# Side-chain changes in a nanobody directed at a PAS domain S-box protein

The surface covered by the nanobody was a mostly helical patch of a PAS domain S-box protein from a Gammaproteobacteria bacterium. It offered nonpolar leucine, cysteine and methionine side chains, together with an aspartate and hydroxyl-bearing residues, while adjoining loops added a histidine and another aspartate. All structures and outcomes described here were computed from models of the interface, and none was measured.

Target sequence: MNYSQEFENISDLIHNASVGIHFVNSDGIIIYANSTELEMLGYTEGEYIGHHTSEFQLEDHILCDMMTRLGQQETLKNYPAKVKAKQGVKYVLFNSTAYFKDEKFVHTRCFAADIYKPVYDAFVSHSEYFK

Starting nanobody sequence: DVQLQESGGGLVQAGGSLRLSCAASGSISSLFMVGWWRQAPGKEREFVARIFKGGSTRLADSVKGRFTISIDSAENTLALQMNRLKPEDTAVYYCFANHFGDYWGQGTQVTVSS

A model of the two together, with the target as the first chain:
Amino acid sequence: MNYSQEFENISDLIHNASVGIHFVNSDGIIIYANSTELEMLGYTEGEYIGHHTSEFQLEDHILCDMMTRLGQQETLKNYPAKVKAKQGVKYVLFNSTAYFKDEKFVHTRCFAADIYKPVYDAFVSHSEYFK
Amino acid sequence: DVQLQESGGGLVQAGGSLRLSCAASGSISSLFMVGWWRQAPGKEREFVARIFKGGSTRLADSVKGRFTISIDSAENTLALQMNRLKPEDTAVYYCFANHFGDYWGQGTQVTVSS
Repeated sequence: MNYSQEFENISDLIHNASVGIHFVNSDGIIIYANSTELEMLGYTEGEYIGHHTSEFQLEDHILCDMMTRLGQQETLKNYPAKVKAKQGVKYVLFNSTAYFKDEKFVHTRCFAADIYKPVYDAFVSHSEYFK
Repeated sequence: DVQLQESGGGLVQAGGSLRLSCAASGSISSLFMVGWWRQAPGKEREFVARIFKGGSTRLADSVKGRFTISIDSAENTLALQMNRLKPEDTAVYYCFANHFGDYWGQGTQVTVSS
């Protein structure tokens, strides 16, 4: 039995996901963000899409580490980060992979969940990414 | 594999200027992030300035208004223009790149005498 015809198309599913989703290309440009990501961070599409991801990352070394790992085809699981939302700093967990075409990095697939600062602190202190 | 080579260090009196250059083995403008870090004797290496590909520049607060970072596309170099130098700017200055991995130059000594 094939159930694929019983649910909405993939783009609507991504758009309506309850977590933030964005894609970053090899130049560091945000090329897509779903409505949840925009709402979570308080940006309009024009303020976020087409902009360099470093405008929204507070820590350059974290951005560089994530991009390095993704460029090496590593999956990021519960990677804690600080992001610059319109109303101030937000704490997120990234769960990310990268899309490759012909063995070349094309863009990230970043899933972002906002979390409270104490949760962020706990992930940082137990993270294998920072030691 | 990215190779980085600094030049332009030296001895200068306080209030003076120096311009550091960094050459890369490939196109400097194609690297995801390039920048300058420095290390004074007995201290940890610290951030000075960086440029993201397609993005903005950032300078450390201690050097804002005095230092300028730029890419010279014609010479394929990363530059650090250092003005109004102070004795506390004395350090080994390292060219740095992140391009899906971290790459460091060998460093160039800058000494600012009072």

Residues were numbered sequentially along each chain, without an antibody numbering scheme. In the starting model, nanobody Phe52 in CDR2 lay against target His52, Ser54, Asp60, Leu63 and Cys64, and nanobody Arg50 and Arg58 formed salt bridges with target Asp60. CDR1 and CDR3 met the target between Cys64 and Gly71. All changes were made in the nanobody, and each mutant was built from, and compared with, the running best.

## Mutant 1

The changes p.His99Tyr and p.Phe100Asn, both in CDR3, scored far below the starting design. Position 99 had no consistent target contact with either side chain. Phe100 had rested on target Met67 and Gly71, whereas Asn100 touched and hydrogen-bonded to target Gln72. The backbone of nanobody Gly101 also lost its hydrogen bond to target Thr68. That loss and the removal of an aromatic face may have outweighed new packing in CDR1 and CDR2.

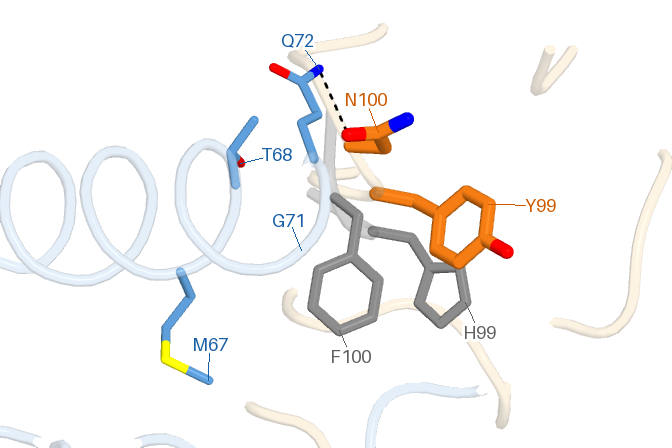
The changes p.His99Tyr and p.Phe100Asn, with old side chains in gray, new ones in orange, and target Met67, Thr68, Gly71 and Gln72 in blue. In every panel, a dashed line is a polar contact in that particular model; the text goes by what most predictions agree on, which may be fewer bonds.

## Mutant 2

Combining p.Phe52Ile in CDR2 with p.Gly101Ile in CDR3 greatly reduced predicted binding. The mutant could not be placed reliably on the target, so its contacts were unknown. Branched isoleucine may have fitted poorly where the flat ring of Phe52 had lain, or restricted the Gly101 backbone that had bonded to target Thr68.

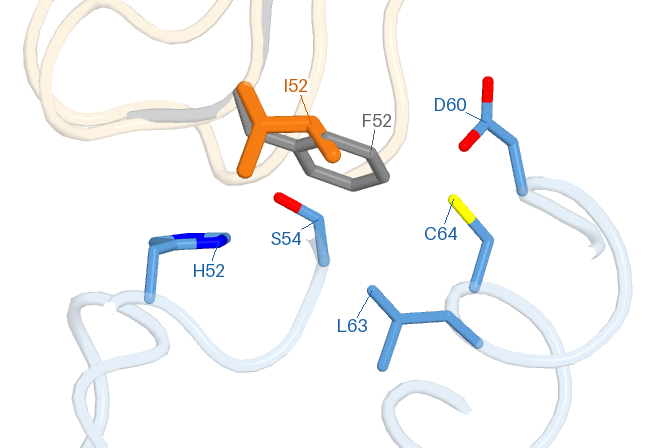
The change p.Phe52Ile, superimposed on the earlier pose, beside target His52, Ser54, Asp60, Leu63 and Cys64.

## Mutant 3

With p.Phe32Leu in CDR1 and p.Asn98His in CDR3, the nanobody scored above the starting design and became the running best. Phe32 had contacted target Met67, while Leu32 reached both Met67 and Cys64. His98, like the asparagine before it, lay against target Cys64 and hydrogen-bonded to Thr68. Leucine plausibly fitted the sulfur-containing side chains better than a rigid ring, and histidine offered a broader face while remaining polar, although the two effects were not separated.

Elsewhere, nanobody Ser56 gained contact with target His52, and nanobody Ser56 and Arg58 gained hydrogen bonds to target Ser54. Nanobody Lys53 lost its salt bridge to target Asp27, and nanobody Phe100 left target Met67, now resting on Thr68 and Gln72.

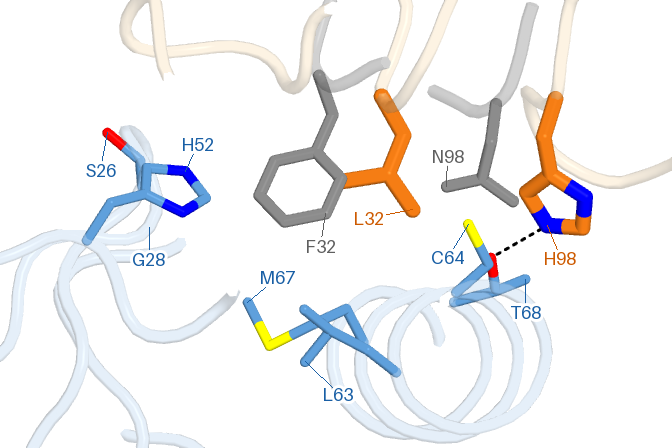
The changes p.Phe32Leu and p.Asn98His among target residues including Leu63, Cys64, Met67 and Thr68.

## Mutant 4

The pair p.Val34Thr and p.Phe52Asp was strongly disfavored relative to mutant 3. Position 34 in CDR1 made no stable contact before or after. Asp52 still touched target His52 and Ser54, hydrogen-bonding to the latter, but gave up Asp60, Leu63 and Cys64. The nanobody shifted, and its Leu32 moved from target Cys64 and Met67 to Asp27. A carboxylate probably suited neither the nonpolar patch nor the nearby negative charge of target Asp60.

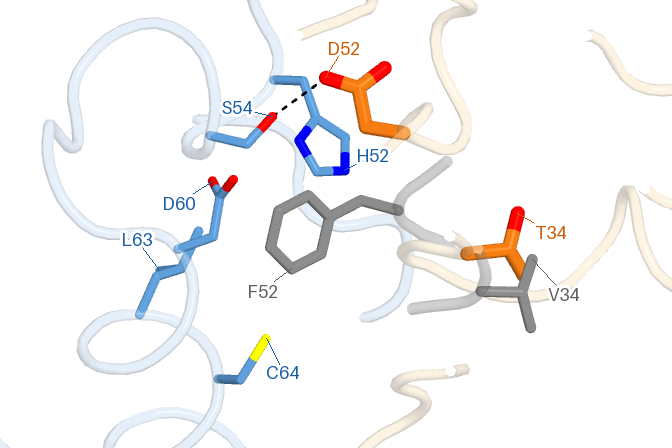
The changes p.Val34Thr and p.Phe52Asp, with target His52, Ser54, Asp60, Leu63 and Cys64.

## Mutant 5

A mutant carrying p.Phe52Tyr and p.Phe100Tyr was expected to be a much weaker binder than the running best. Tyr52 kept the partners of phenylalanine, reached target Met67 and hydrogen-bonded to target Asp60. Tyr100 stayed on target Thr68 and Gln72. Nanobody His98 gained a bond to the backbone of target Cys64, while nanobody Leu32 lost touch with that residue. These contacts did not readily explain the result, though the cost of taking a hydroxyl out of water may have contributed.

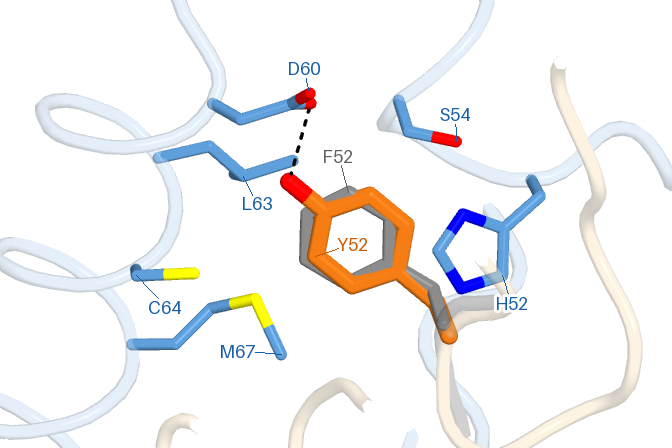
The change p.Phe52Tyr beside target His52, Ser54, Asp60, Leu63, Cys64 and Met67.

## Mutant 6

The adjacent CDR2 changes p.Phe52Lys and p.Lys53Arg scored far below the running best. No dependable model of the complex emerged. Lys53 had bonded to target His52 through its backbone, which arginine could in principle also do. Replacing the Phe52 ring with a flexible, charged chain beside target Leu63 and Cys64 therefore seemed the likelier cause.

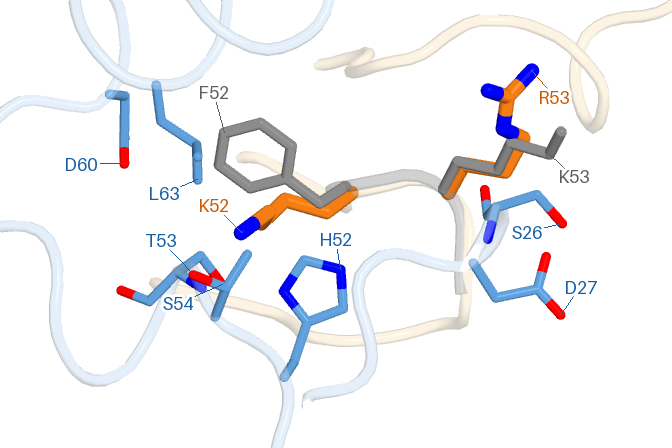
The changes p.Phe52Lys and p.Lys53Arg, overlaid on the earlier pose, near target Ser26, Asp27, His52, Ser54 and Asp60.

## Mutant 7

After p.Phe52Asn and p.Phe100Leu, predicted binding was sharply reduced. The position of the nanobody on the target became uncertain. Both changes removed an aromatic ring, and the smaller replacements may have covered less of the target, around Leu63 and Cys64 in the first case and Thr68 and Gln72 in the second.

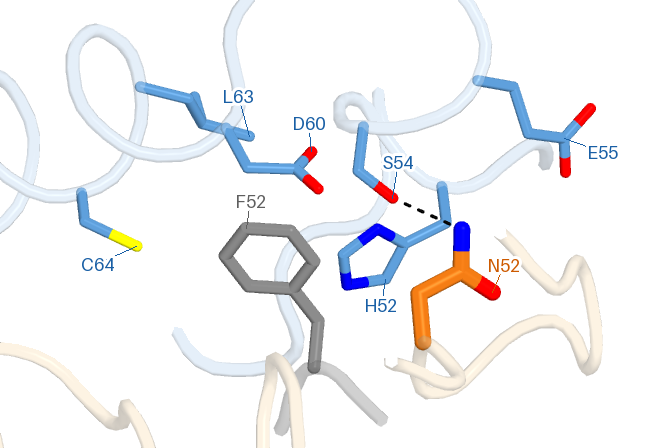
The change p.Phe52Asn, with target His52, Ser54, Glu55, Asp60, Leu63 and Cys64.

## Mutant 8

Together, p.Arg50His in CDR2 and p.Phe100Trp in CDR3 were heavily disfavored by the calculation. The new contacts could not be assigned with confidence. Arg50 had both lain against target Asp60 and paired with its charge, a role that the shorter, largely neutral histidine was unlikely to fill. The bulk of tryptophan near target Thr68 may also have mattered.

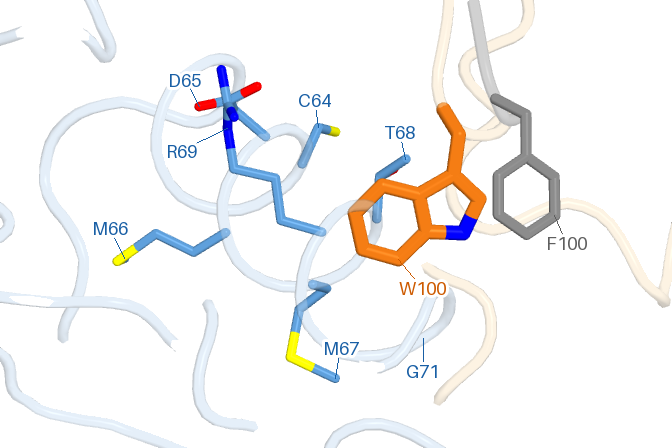
The change p.Phe100Trp, placed on the earlier pose, with target Cys64 through Arg69 and Gly71.

## Mutant 9

The change p.Arg58Lys, accompanied by the reversion p.His98Asn, scored far below the running best. Arg58 had formed a salt bridge with target Asp60 and a hydrogen bond to the backbone of target Ser54, but Lys58 only grazed Asp60. Asn98 stayed on target Cys64 without bonding to Thr68, and nanobody Arg50 lost its packing against target Asp60. Positive charge alone apparently did not reproduce the contacts of arginine, with its longer reach and branched hydrogen-bonding group.

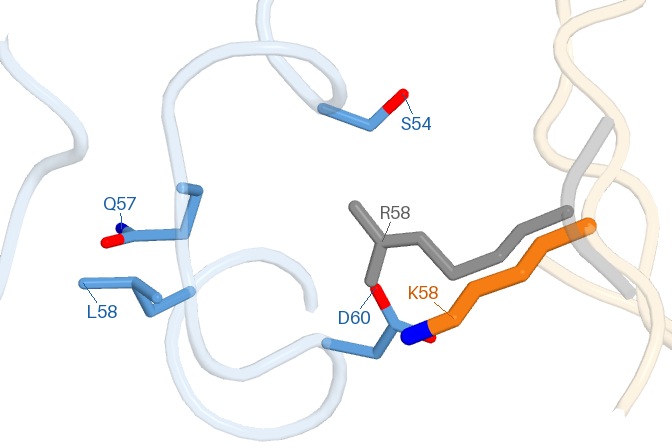
The change p.Arg58Lys near target Ser54, Gln57, Leu58 and Asp60.

## Mutant 10

Introducing p.Arg50Gln and p.Gly54Asn into CDR2 gave a much weaker predicted binder. Its placement was unresolved. Glutamine lacked the charge with which Arg50 had engaged target Asp60. Nanobody Gly54 had only brushed target Asp27 and His52, but a side chain there could have crowded them or strained the loop.

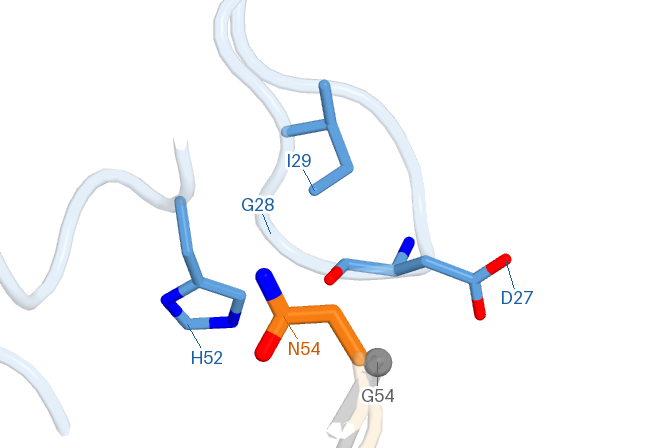
The change p.Gly54Asn, superimposed on the earlier pose, with target Asp27, Gly28, Ile29 and His52.

## Mutant 11

With p.Phe52Tyr and p.Arg58Asn, predicted binding fell far below that of the running best. No trustworthy arrangement of the two proteins was obtained. Short, neutral asparagine could not preserve the salt bridge from Arg58 to target Asp60. Tyr52 had now appeared in two strongly disfavored mutants, although never alone.

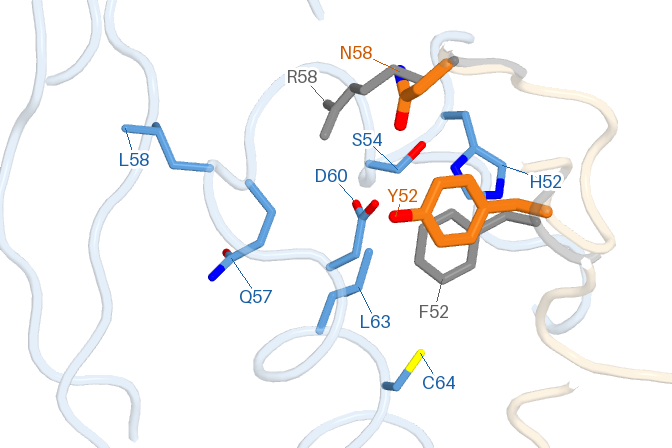
The changes p.Phe52Tyr and p.Arg58Asn, overlaid on the earlier pose, near target His52, Ser54, Asp60, Leu63 and Cys64.

## Mutant 12

The CDR1 changes p.Ser29Asp and p.Leu31Ile improved predicted binding over mutant 3, and both were carried forward in the new running best. Neither position held a lasting contact with the target before or after. The one gain lay in CDR2, where nanobody Lys53 hydrogen-bonded to the backbone of target Ser26. An indirect effect on loop shape was possible, but the contacts did not reveal how either change acted.

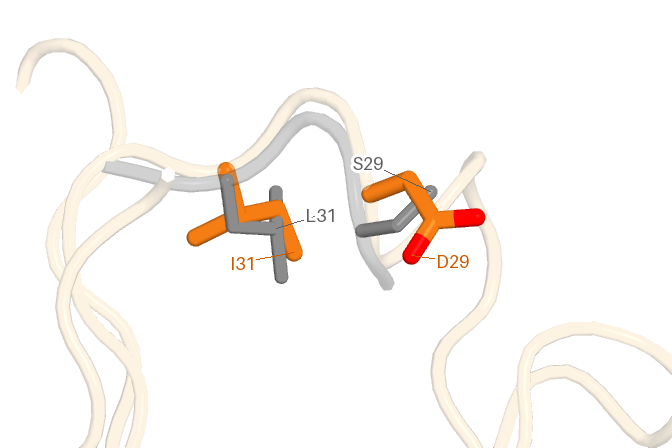
The changes p.Ser29Asp and p.Leu31Ile, with no target residue near enough to be drawn.

## Mutant 13

The combination of p.Val34Ile in CDR1 and p.His99Tyr in CDR3 left predicted binding essentially unchanged, and mutant 12 remained the running best. Neither the old nor the new side chains engaged the target consistently. The apparent tolerance of Tyr99 suggested that p.Phe100Asn had been the costly change in mutant 1, although the backgrounds differed.

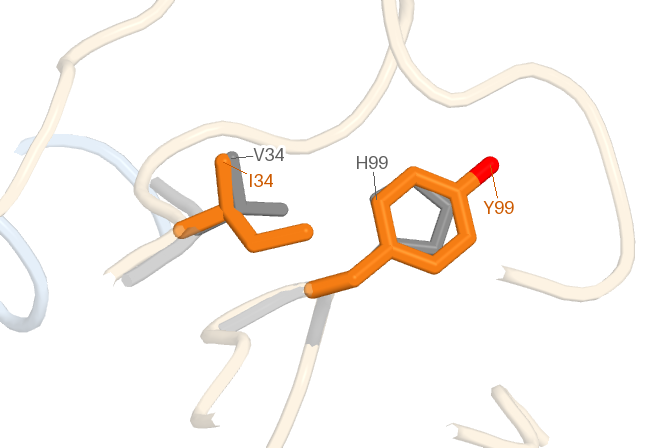
The changes p.Val34Ile and p.His99Tyr, with no target residue within drawing range.

## Mutant 14

The reversion p.Leu32Phe, joined by p.Arg58Lys, was strongly disfavored. Phe32 retained target Met67 but lost the contact that leucine had made with Cys64. Lys58 again scarcely reached target Asp60, where arginine had formed a salt bridge. Either loss, or both, could have accounted for the outcome.

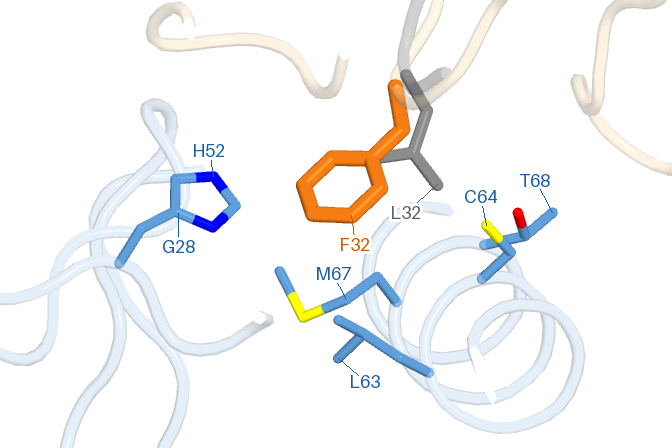
The change p.Leu32Phe among target residues including His52, Leu63, Cys64, Met67 and Thr68.

## Mutant 15

A nanobody bearing p.Lys53Phe and p.Ser56Asn in CDR2 was expected to bind far more weakly than the running best. Its modelled contacts were too uncertain to interpret. Lys53 had hydrogen-bonded to the backbone of target Ser26, which a phenyl side chain could not do. Ser56 had lain against target His52 and bonded to target Ser54, in a space that may have suited a small hydroxyl better than an amide.

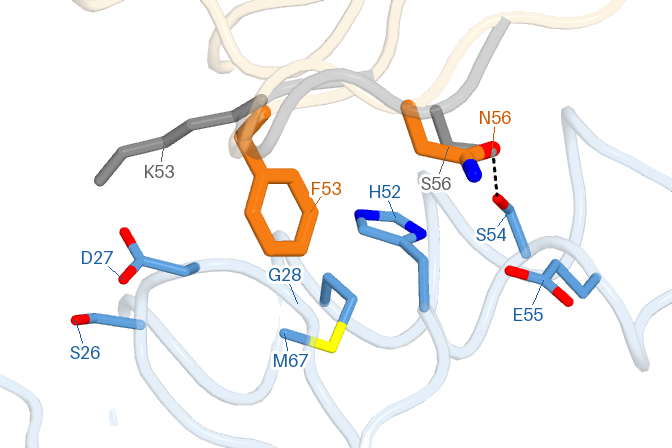
The changes p.Lys53Phe and p.Ser56Asn, with target residues including Ser26, Asp27, His52 and Ser54.

## Mutant 16

The changes p.Phe52Arg and p.Phe100Ser scored far below mutant 12. The calculation did not settle on a credible complex. As with lysine in mutant 6, a positive charge near target Asp60 did not appear to compensate for losing the Phe52 ring. Serine also offered little of the surface that Phe100 had presented to target Thr68 and Gln72.

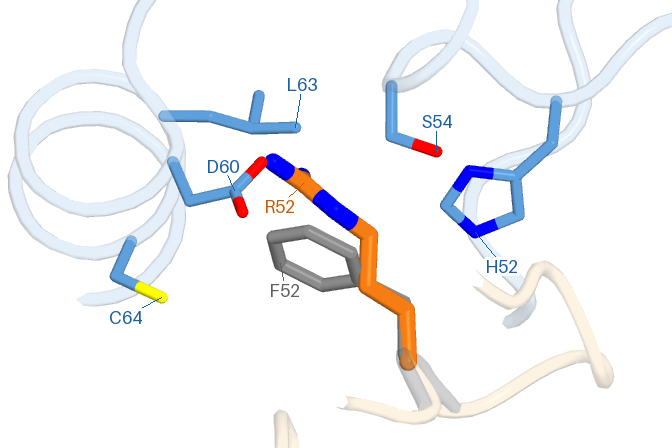
The change p.Phe52Arg, placed on the earlier pose, beside target His52, Ser54, Asp60, Leu63 and Cys64.

## Mutant 17

Pairing p.Leu32Phe with p.Val34Ile in CDR1 greatly reduced predicted binding. Phe32 touched target Leu63 as well as Cys64 and Met67, position 34 still made no regular contact, and nanobody Lys53 lost its bond to target Ser26. Because Ile34 had been tolerated in mutant 13, phenylalanine was the more probable cause. Its wider contact here suggested that fit at position 32 mattered more than the extent of contact.

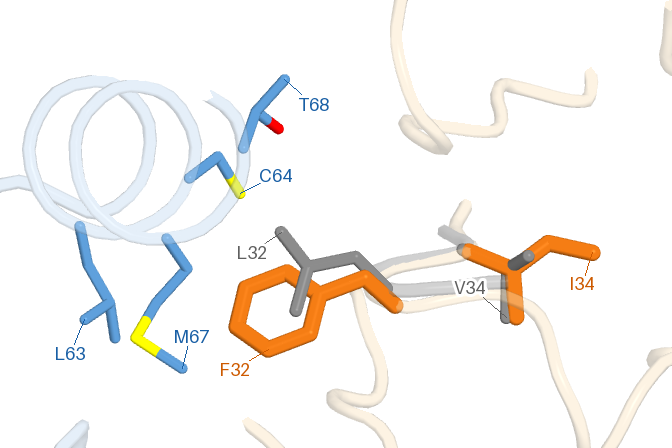
The changes p.Leu32Phe and p.Val34Ile, with target Leu63, Cys64, Met67 and Thr68.

## Mutant 18

The CDR1 pair p.Ile28Leu and p.Met33Leu scored below the running best. Position 28 had no persistent target contact in either form. Met33 had spanned target Asp60 and Cys64, whereas Leu33 reached only Cys64. The longer, unbranched methionine may have been better able to bridge these neighboring turns of the helix.

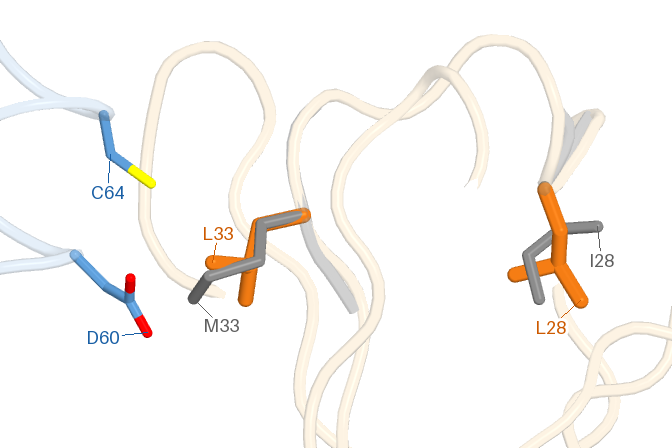
The changes p.Ile28Leu and p.Met33Leu, with target Asp60 and Cys64.

## Final design and preferences of the target

The best design overall was mutant 12, which carried p.Ser29Asp, p.Leu31Ile, p.Phe32Leu and p.Asn98His. It scored far above the starting nanobody, and its interface was predicted with confidence.

Final nanobody sequence: DVQLQESGGGLVQAGGSLRLSCAASGSIDSILMVGWWRQAPGKEREFVARIFKGGSTRLADSVKGRFTISIDSAENTLALQMNRLKPEDTAVYYCFAHHFGDYWGQGTQVTVSS

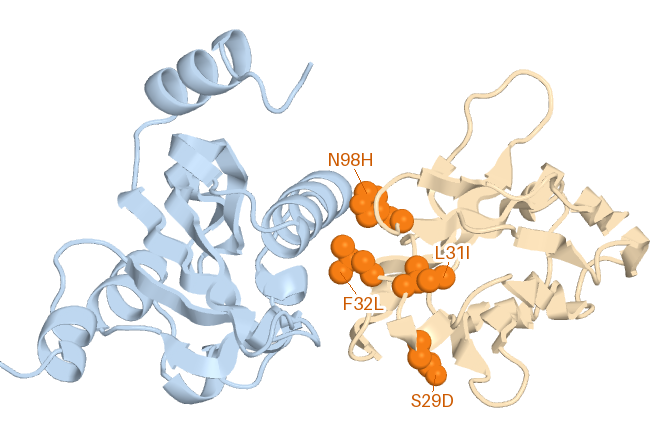
The whole final complex, with the target in pale blue, the nanobody in pale orange and side chains that differ from the start as orange spheres.

Because changes came in pairs, preferences at single positions remained inferences. The predictions favored close, largely nonpolar packing around target Cys64, supplied by nanobody Phe52, an aliphatic Leu32 and a flexible Met33. In CDR3 they favored His98, which combined packing with a hydrogen bond to target Thr68, and a plain phenyl ring at position 100. Target Asp60 was best met by arginines at nanobody positions 50 and 58, while nanobody Lys53 and Ser56 provided hydrogen bonds to target Ser26, His52 and Ser54. Nanobody Asp29 and Ile31 were favored as a pair despite lacking direct contacts.

The predictions argued against shortening or neutralizing either arginine, restoring a ring at position 32, or exchanging the polar pair at positions 53 and 56. Every mutant that replaced nanobody Phe52 or Phe100 was strongly disfavored, even when the replacement was as similar as tyrosine.